The target is ferrous iron transport protein A from the Terrabacteria group, possibly a single domain of it: MENHTLSETKPGQRYIVKEIKDEARLVNRLSSMGLLCGSTIDVCQNNRKQPVLIFTRDTLIAIGREESKKIMVGGFENE

The starting binder is an antibody Fv: VH: DVQLQESGPGLVKPSQSLSLTCSVTGYSITRRGIWSWIRQFPGNKLEWMGYISYSGGTIFNPSLKSRFSITRDTSKNQFFLKLNSVTTEDTATYYCTRLDFATGALQFWGQGTSVTVSS VL: DIQLTQTTSSLSASLGDRVTISCRASQDVSGILNWYQQKPDGTVKLLIYYASNLHSGVPSRFTASGSGRDYSLAISNLEQEDIATYFCQQIFSKPWTFGGGTKLEIK

The site centres on target strands bearing Cys44, Leu53, Phe55, Leu60 and Ala62. Around this hydrophobic patch lie the polar Asp42 and Gln45 and the loop residues Gln50, Pro51 and Asp58. Binder residues are labelled VH or VL and numbered sequentially along each chain; unlabelled residues are the target's. All structures and binding effects are computed rather than measured, and may be mistaken. Each mutant is compared with the baseline, the best design so far.

## Mutant 1: VH 51

By the model's reckoning, VH Tyr51Arg is a weaker binder than the starting design, which remains the baseline. The tyrosine hydrogen-bonds to the backbone of Asp58. The mutant cannot be placed reliably on the target, so it is only an inference that flexible, charged arginine substitutes poorly for a hydroxyl held on a rigid ring.

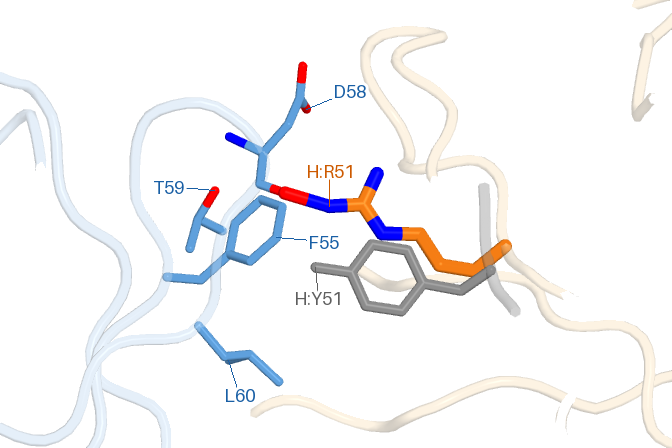
VH Tyr51Arg beside Phe55, Asp58, Thr59 and Leu60, with the old side chain gray, the new one orange and target residues blue. Here and below, any dashes link polar atoms that lie close in one sampled model; the discussion ignores those that don't recur across predictions.

## Mutant 2: VH 54, 59 and 104

Assessed for binding, VH Tyr54Ser + VH Ile59Leu + VH Gly104Phe is predicted to hold the target about as strongly as the baseline, which stays. Serine gives up hydrogen bonds to Arg14 and Asp42 and packing against Phe55, while leucine makes no lasting contact. The new phenylalanine meets Cys44, Phe55 and Leu60. The pose shifts and VH Arg32 loses its salt bridge to Asp42, so gains and losses may cancel.

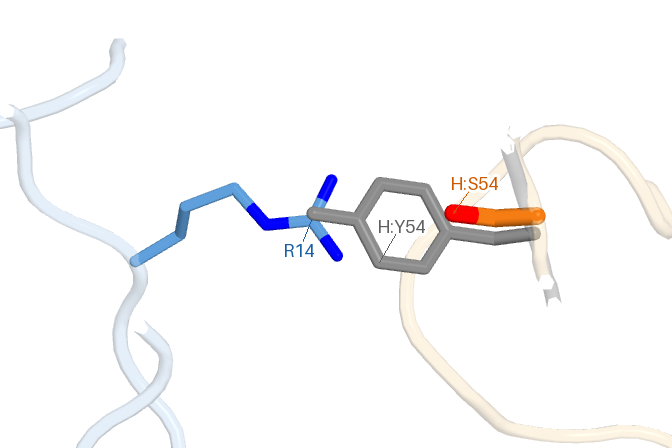
VH Tyr54Ser beside target Arg14.

## Mutant 3: VH 54, VL 50 and 96

As for VH Tyr54Lys + VL Tyr50Glu + VL Trp96Phe, modelled binding ends up about as before, and the baseline is unchanged. Lysine brings a positive charge near Arg14. Glutamate trades contacts with Gln50 and Pro51 for hydrogen bonds to the backbone of Asn46 and Asn47, perhaps offsetting that repulsion. Phenylalanine rests against Leu60 as the tryptophan does.

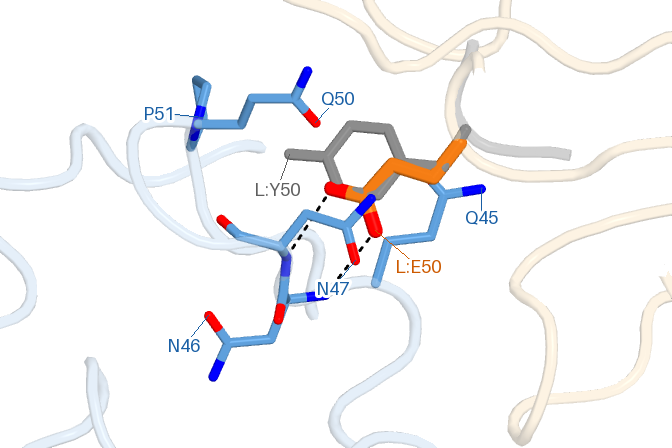
VL Tyr50Glu with target Gln45, Asn46, Asn47, Gln50 and Pro51.

## Mutant 4: VH 34

The model rates VH Ile34Tyr a far weaker binder than the baseline, and the swap is dropped. Isoleucine sits against Phe55 and Leu60, in the middle of the patch. No dependable pose emerges with tyrosine, which is plausibly too bulky for the space.

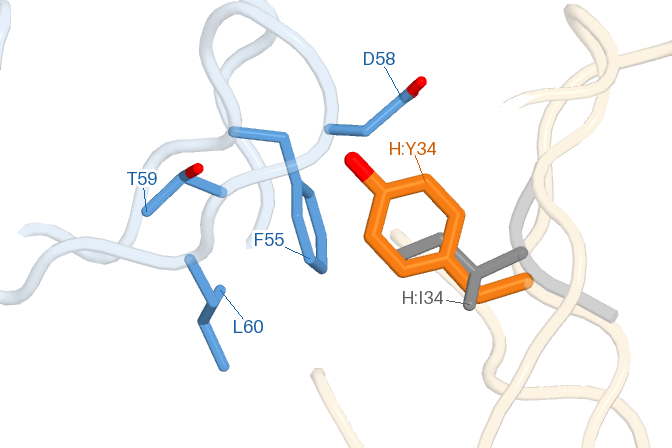
VH Ile34Tyr with target Phe55, Asp58, Thr59 and Leu60.

## Mutant 5: VH 54

VH Tyr54Gly is computed to bind about as strongly as the baseline and is not adopted. Glycine keeps neither the hydrogen bonds to Arg14 and Asp42 nor the contact with Phe55. These interactions apparently add little overall, perhaps because water satisfies the polar groups equally well.

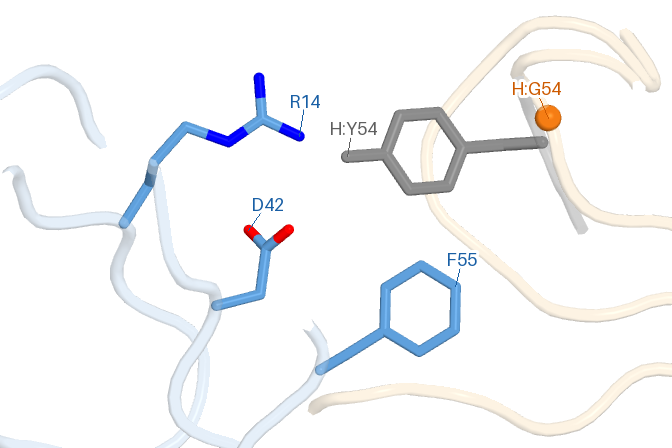
VH Tyr54Gly with target Arg14, Asp42 and Phe55.

## Mutant 6: VH 51, VL 31 and 91

With VH Tyr51Gln + VL Gly31Asn + VL Ile91Met, predicted binding ends up worse, so the baseline stands. The original VL residues only graze the target, glycine at Gln50 and isoleucine at Leu53 and Leu60, and the mutant's pose is uncertain. Losing VH Tyr51 is a likely cause, given the first mutant, but the swaps cannot be separated.

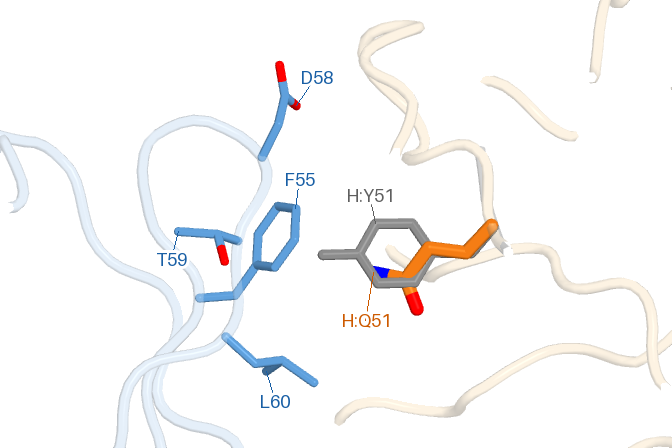
VH Tyr51Gln with target Phe55, Asp58, Thr59 and Leu60.

## Mutant 7: VH 102

By the model's estimate, VH Ala102Ser is about as good a binder as the baseline, which is retained. Both residues merely brush Pro11, Gly12 and Cys44, and the added hydroxyl finds no partner on the target. VH Arg32 gains packing against Arg14, to no evident benefit.

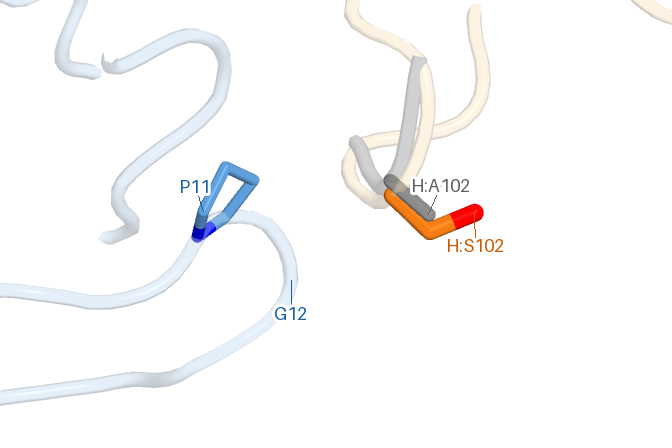
VH Ala102Ser beside target Pro11 and Gly12.

## Mutant 8: VH 101, VL 30 and 50

Assessed against the target, VH Phe101Trp + VL Ser30Leu + VL Tyr50Phe is predicted to bind more strongly and becomes the baseline. In a shifted pose, tryptophan covers Cys44 and Leu60, whereas its predecessor meets Asp42, Cys44 and Phe55. VL Leu30 exchanges serine's contact with Pro51 for one with Glu67, on a helix. VL Phe50 lies against Gln50 and Pro51, without tyrosine's hydrogen bond or its contacts with Gln45 and Asn47.

Elsewhere, VH Tyr51 and VH Leu99 engage Leu60 and VL Ile32 gains Pro51, while VH Arg32 leaves Gly12, Asp42 and the like-charged Arg14. Better burial of Leu60 may explain the gain, though no single swap can be credited.

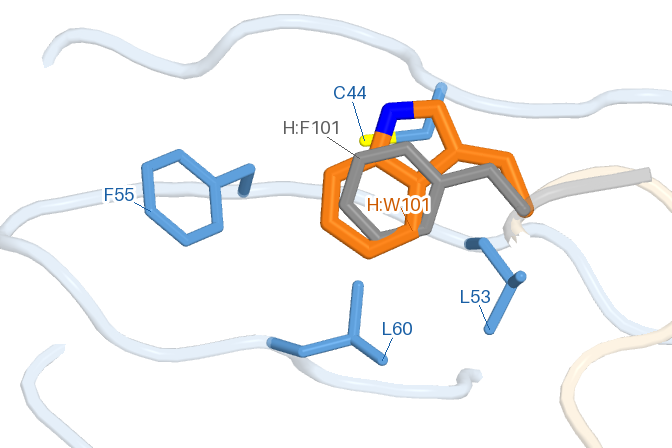
VH Phe101Trp with target Cys44, Leu53, Phe55 and Leu60.

## Mutant 9: VH 34

As for VH Ile34Val, the Fv ends up binding better in the model, and the swap is carried forward. Valine, one carbon smaller, still touches Leu60, and VL Ile91 now reaches Ala62. Together with the tyrosine result, this suggests that a compact side chain lets the surrounding interface settle.

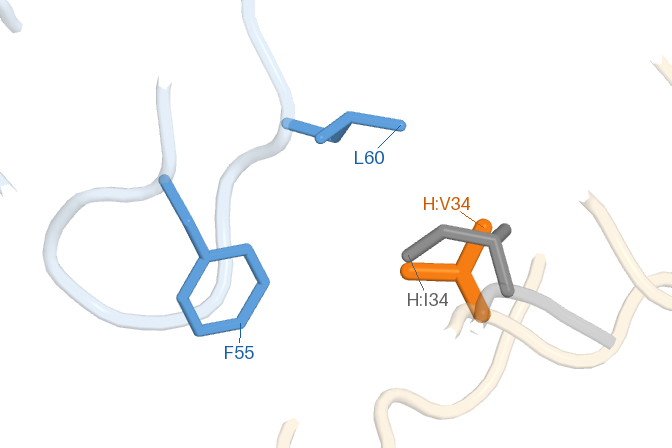
VH Ile34Val beside target Phe55 and Leu60.

## Mutant 10: VH 54 and VL 49

The model makes VH Tyr54Asp + VL Tyr49His a far weaker binder, and both swaps are discarded. In the baseline, VH Tyr54 leans on Phe55 and VL Tyr49 skims Gln50; the mutant has no trustworthy pose. Serine, lysine and glycine are tolerated at VH 54 in the starting design, so repulsion between aspartate and Asp42 is plausible. The histidine or the changed baseline could also be responsible.

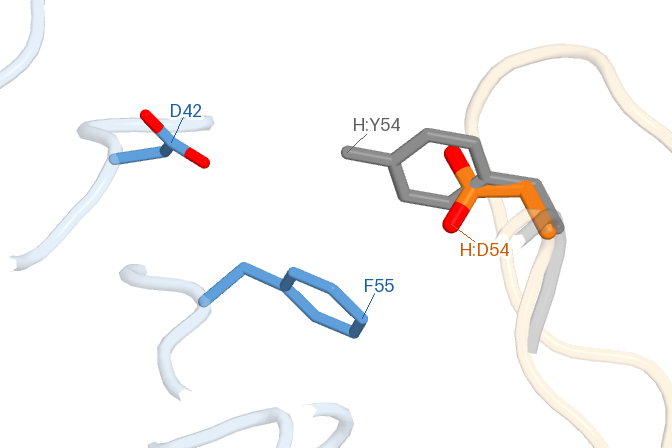
VH Tyr54Asp beside target Asp42 and Phe55.

## Mutant 11: VH 104

VH Gly104Arg is expected to bind far less strongly than the baseline and is set aside. Glycine lies just within reach of Leu53, and the arginine mutant cannot be positioned with confidence. Since the second mutant accommodates phenylalanine here, charge beside a hydrophobic surface may matter more than size alone.

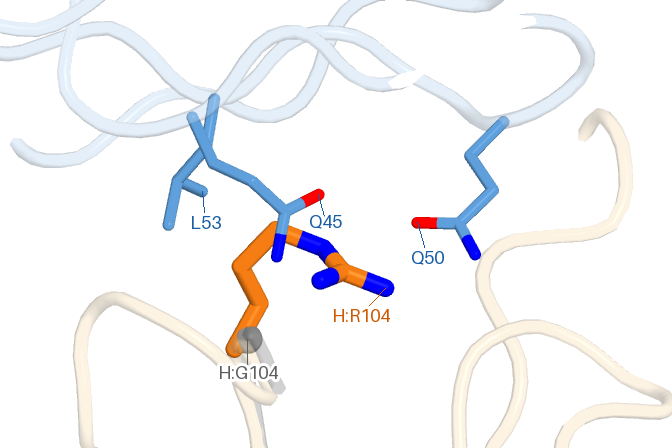
VH Gly104Arg with target Gln45, Gln50 and Leu53.

## Mutant 12: VL 32

With VL Ile32Val, computed binding ends up far worse, so isoleucine stays. Valine keeps the contacts with Pro51 and Ala62, and VL Phe50 even gains Gln45. However, VL Leu30 loses Gly64 and Glu67, and VH Val34 loses Leu60. Isoleucine's extra carbon seems to support the fit well beyond its own neighbours.

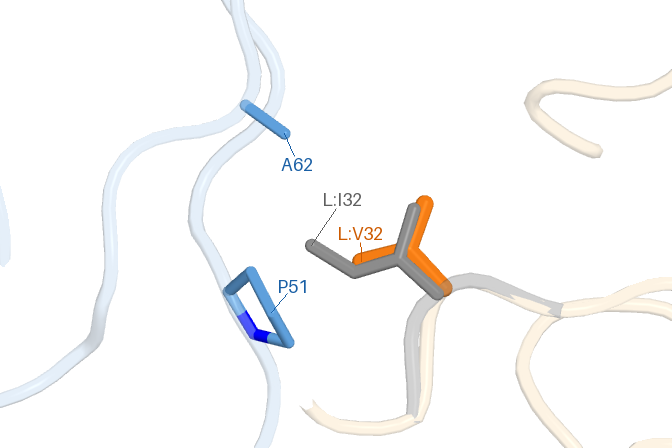
VL Ile32Val beside target Pro51 and Ala62.

## Mutant 13: VH 101 and VL 32

By the model's reckoning, VH Trp101Phe + VL Ile32Asn is a far weaker binder, leaving the baseline in place. One swap shrinks the ring now lying on Cys44 and Phe55; the other makes the partner of Pro51 and Ala62 polar. Either could weaken hydrophobic packing, but there is no reliable pose to distinguish them.

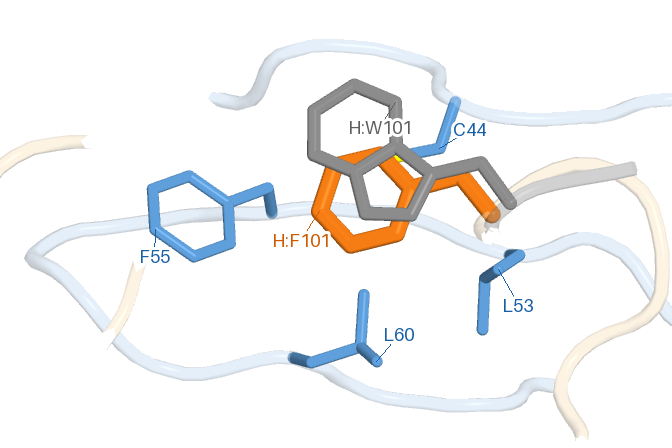
VH Trp101Phe with target Cys44, Leu53, Phe55 and Leu60.

## Mutant 14: VL 50

Assessed for binding, VL Phe50Leu is predicted to hold the target far less strongly and is not kept. Leucine still meets Gln50 and Pro51, but VH Val34 loses Leu60, VH Trp101 loses Phe55 and VL Leu30 loses Gly64. A flat ring against this loop may help steady the current pose.

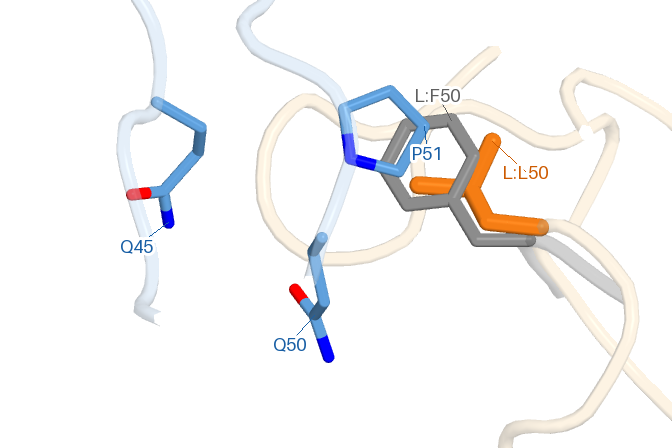
VL Phe50Leu with target Gln45, Gln50 and Pro51.

## Mutant 15: VH 32 and VL 49

As for VH Arg32Lys + VL Tyr49Val, modelled binding ends up better, and both swaps enter the baseline. The old residues scarcely reach Gly12 and Gln50, respectively, and neither replacement makes a persistent contact. The backbone of VH Thr103 gains a hydrogen bond to Gln45, while VH Val34 loosens from Leu60. The benefit appears indirect, and the contacts do not fully explain it.

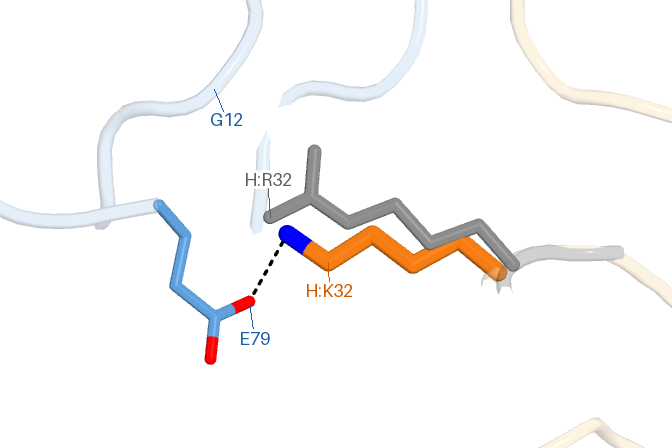
VH Arg32Lys with target Gly12 and Glu79.

## Mutant 16: VH 32, 34 and 101

The model rates VH Lys32Leu + VH Val34Leu + VH Trp101Phe a far weaker binder, and the baseline holds. Lysine has no stable contact and valine only brushes Phe55 and Leu60, but tryptophan spans both, along with Cys44. The mutant's pose is unresolved; a smaller ring at VH 101 and added bulk at VH 34 are both plausible causes.

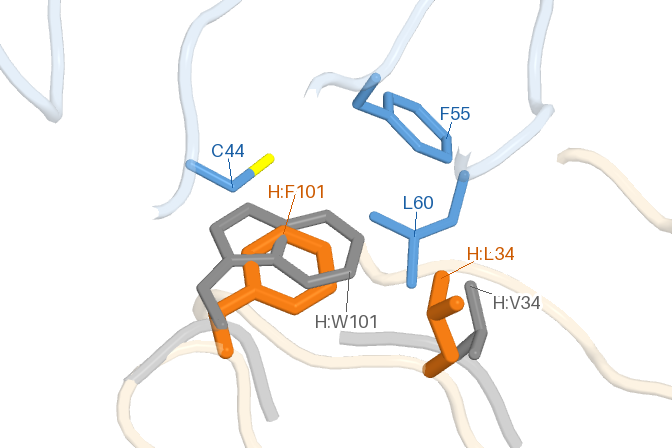
VH Trp101Phe and VH Val34Leu with target Cys44, Phe55 and Leu60.

## The resulting design

The best design is mutant 15, predicted to bind far better than the start. It carries VH Arg32Lys + Ile34Val + Phe101Trp and VL Ser30Leu + Tyr49Val + Tyr50Phe, and its interface is modelled with confidence.

Its sequence is: VH: DVQLQESGPGLVKPSQSLSLTCSVTGYSITRKGVWSWIRQFPGNKLEWMGYISYSGGTIFNPSLKSRFSITRDTSKNQFFLKLNSVTTEDTATYYCTRLDWATGALQFWGQGTSVTVSS VL: DIQLTQTTSSLSASLGDRVTISCRASQDVLGILNWYQQKPDGTVKLLIVFASNLHSGVPSRFTASGSGRDYSLAISNLEQEDIATYFCQQIFSKPWTFGGGTKLEIK

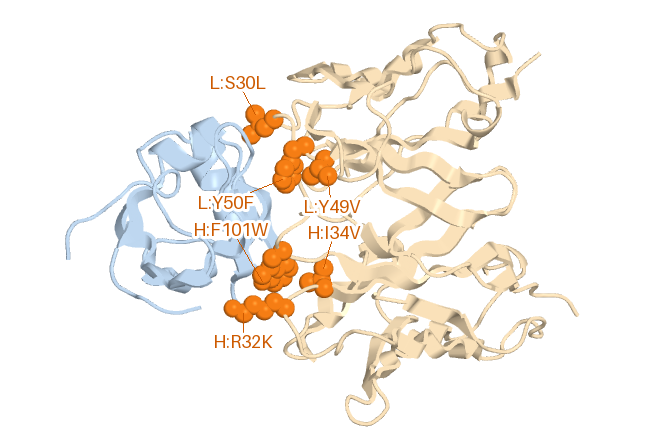
The final complex, with the target pale blue, the binder pale orange and side chains that differ from the start as orange spheres.

The predictions favor aromatic and aliphatic cover for the central strands. VH Trp101 spans Cys44, Phe55 and Leu60, although no mutant isolates its contribution, and VH Leu99 and VL Trp96 also press on Leu60. VH 51 favors tyrosine, which combines packing with hydrogen bonds to the backbone of Asp58 and Leu60, while VH 34 does best with compact valine.

Around Pro51, shape matters as well as hydrophobicity: isoleucine is favored at VL 32 and phenylalanine at VL 50, with VL Leu30 extending to Gly64 and Glu67. Hydrogen bonds complete the rim, notably from VH Ser53 and VH Ser55 to Asp58 and from the backbone of VH 101 to 103 to Gln45.

The predictions argue against bulk at VH 34, arginine at VH 104, replacing VH Tyr51, trimming VL Ile32 or VL Phe50 and, less certainly, aspartate at VH 54 or a smaller ring at VH 101.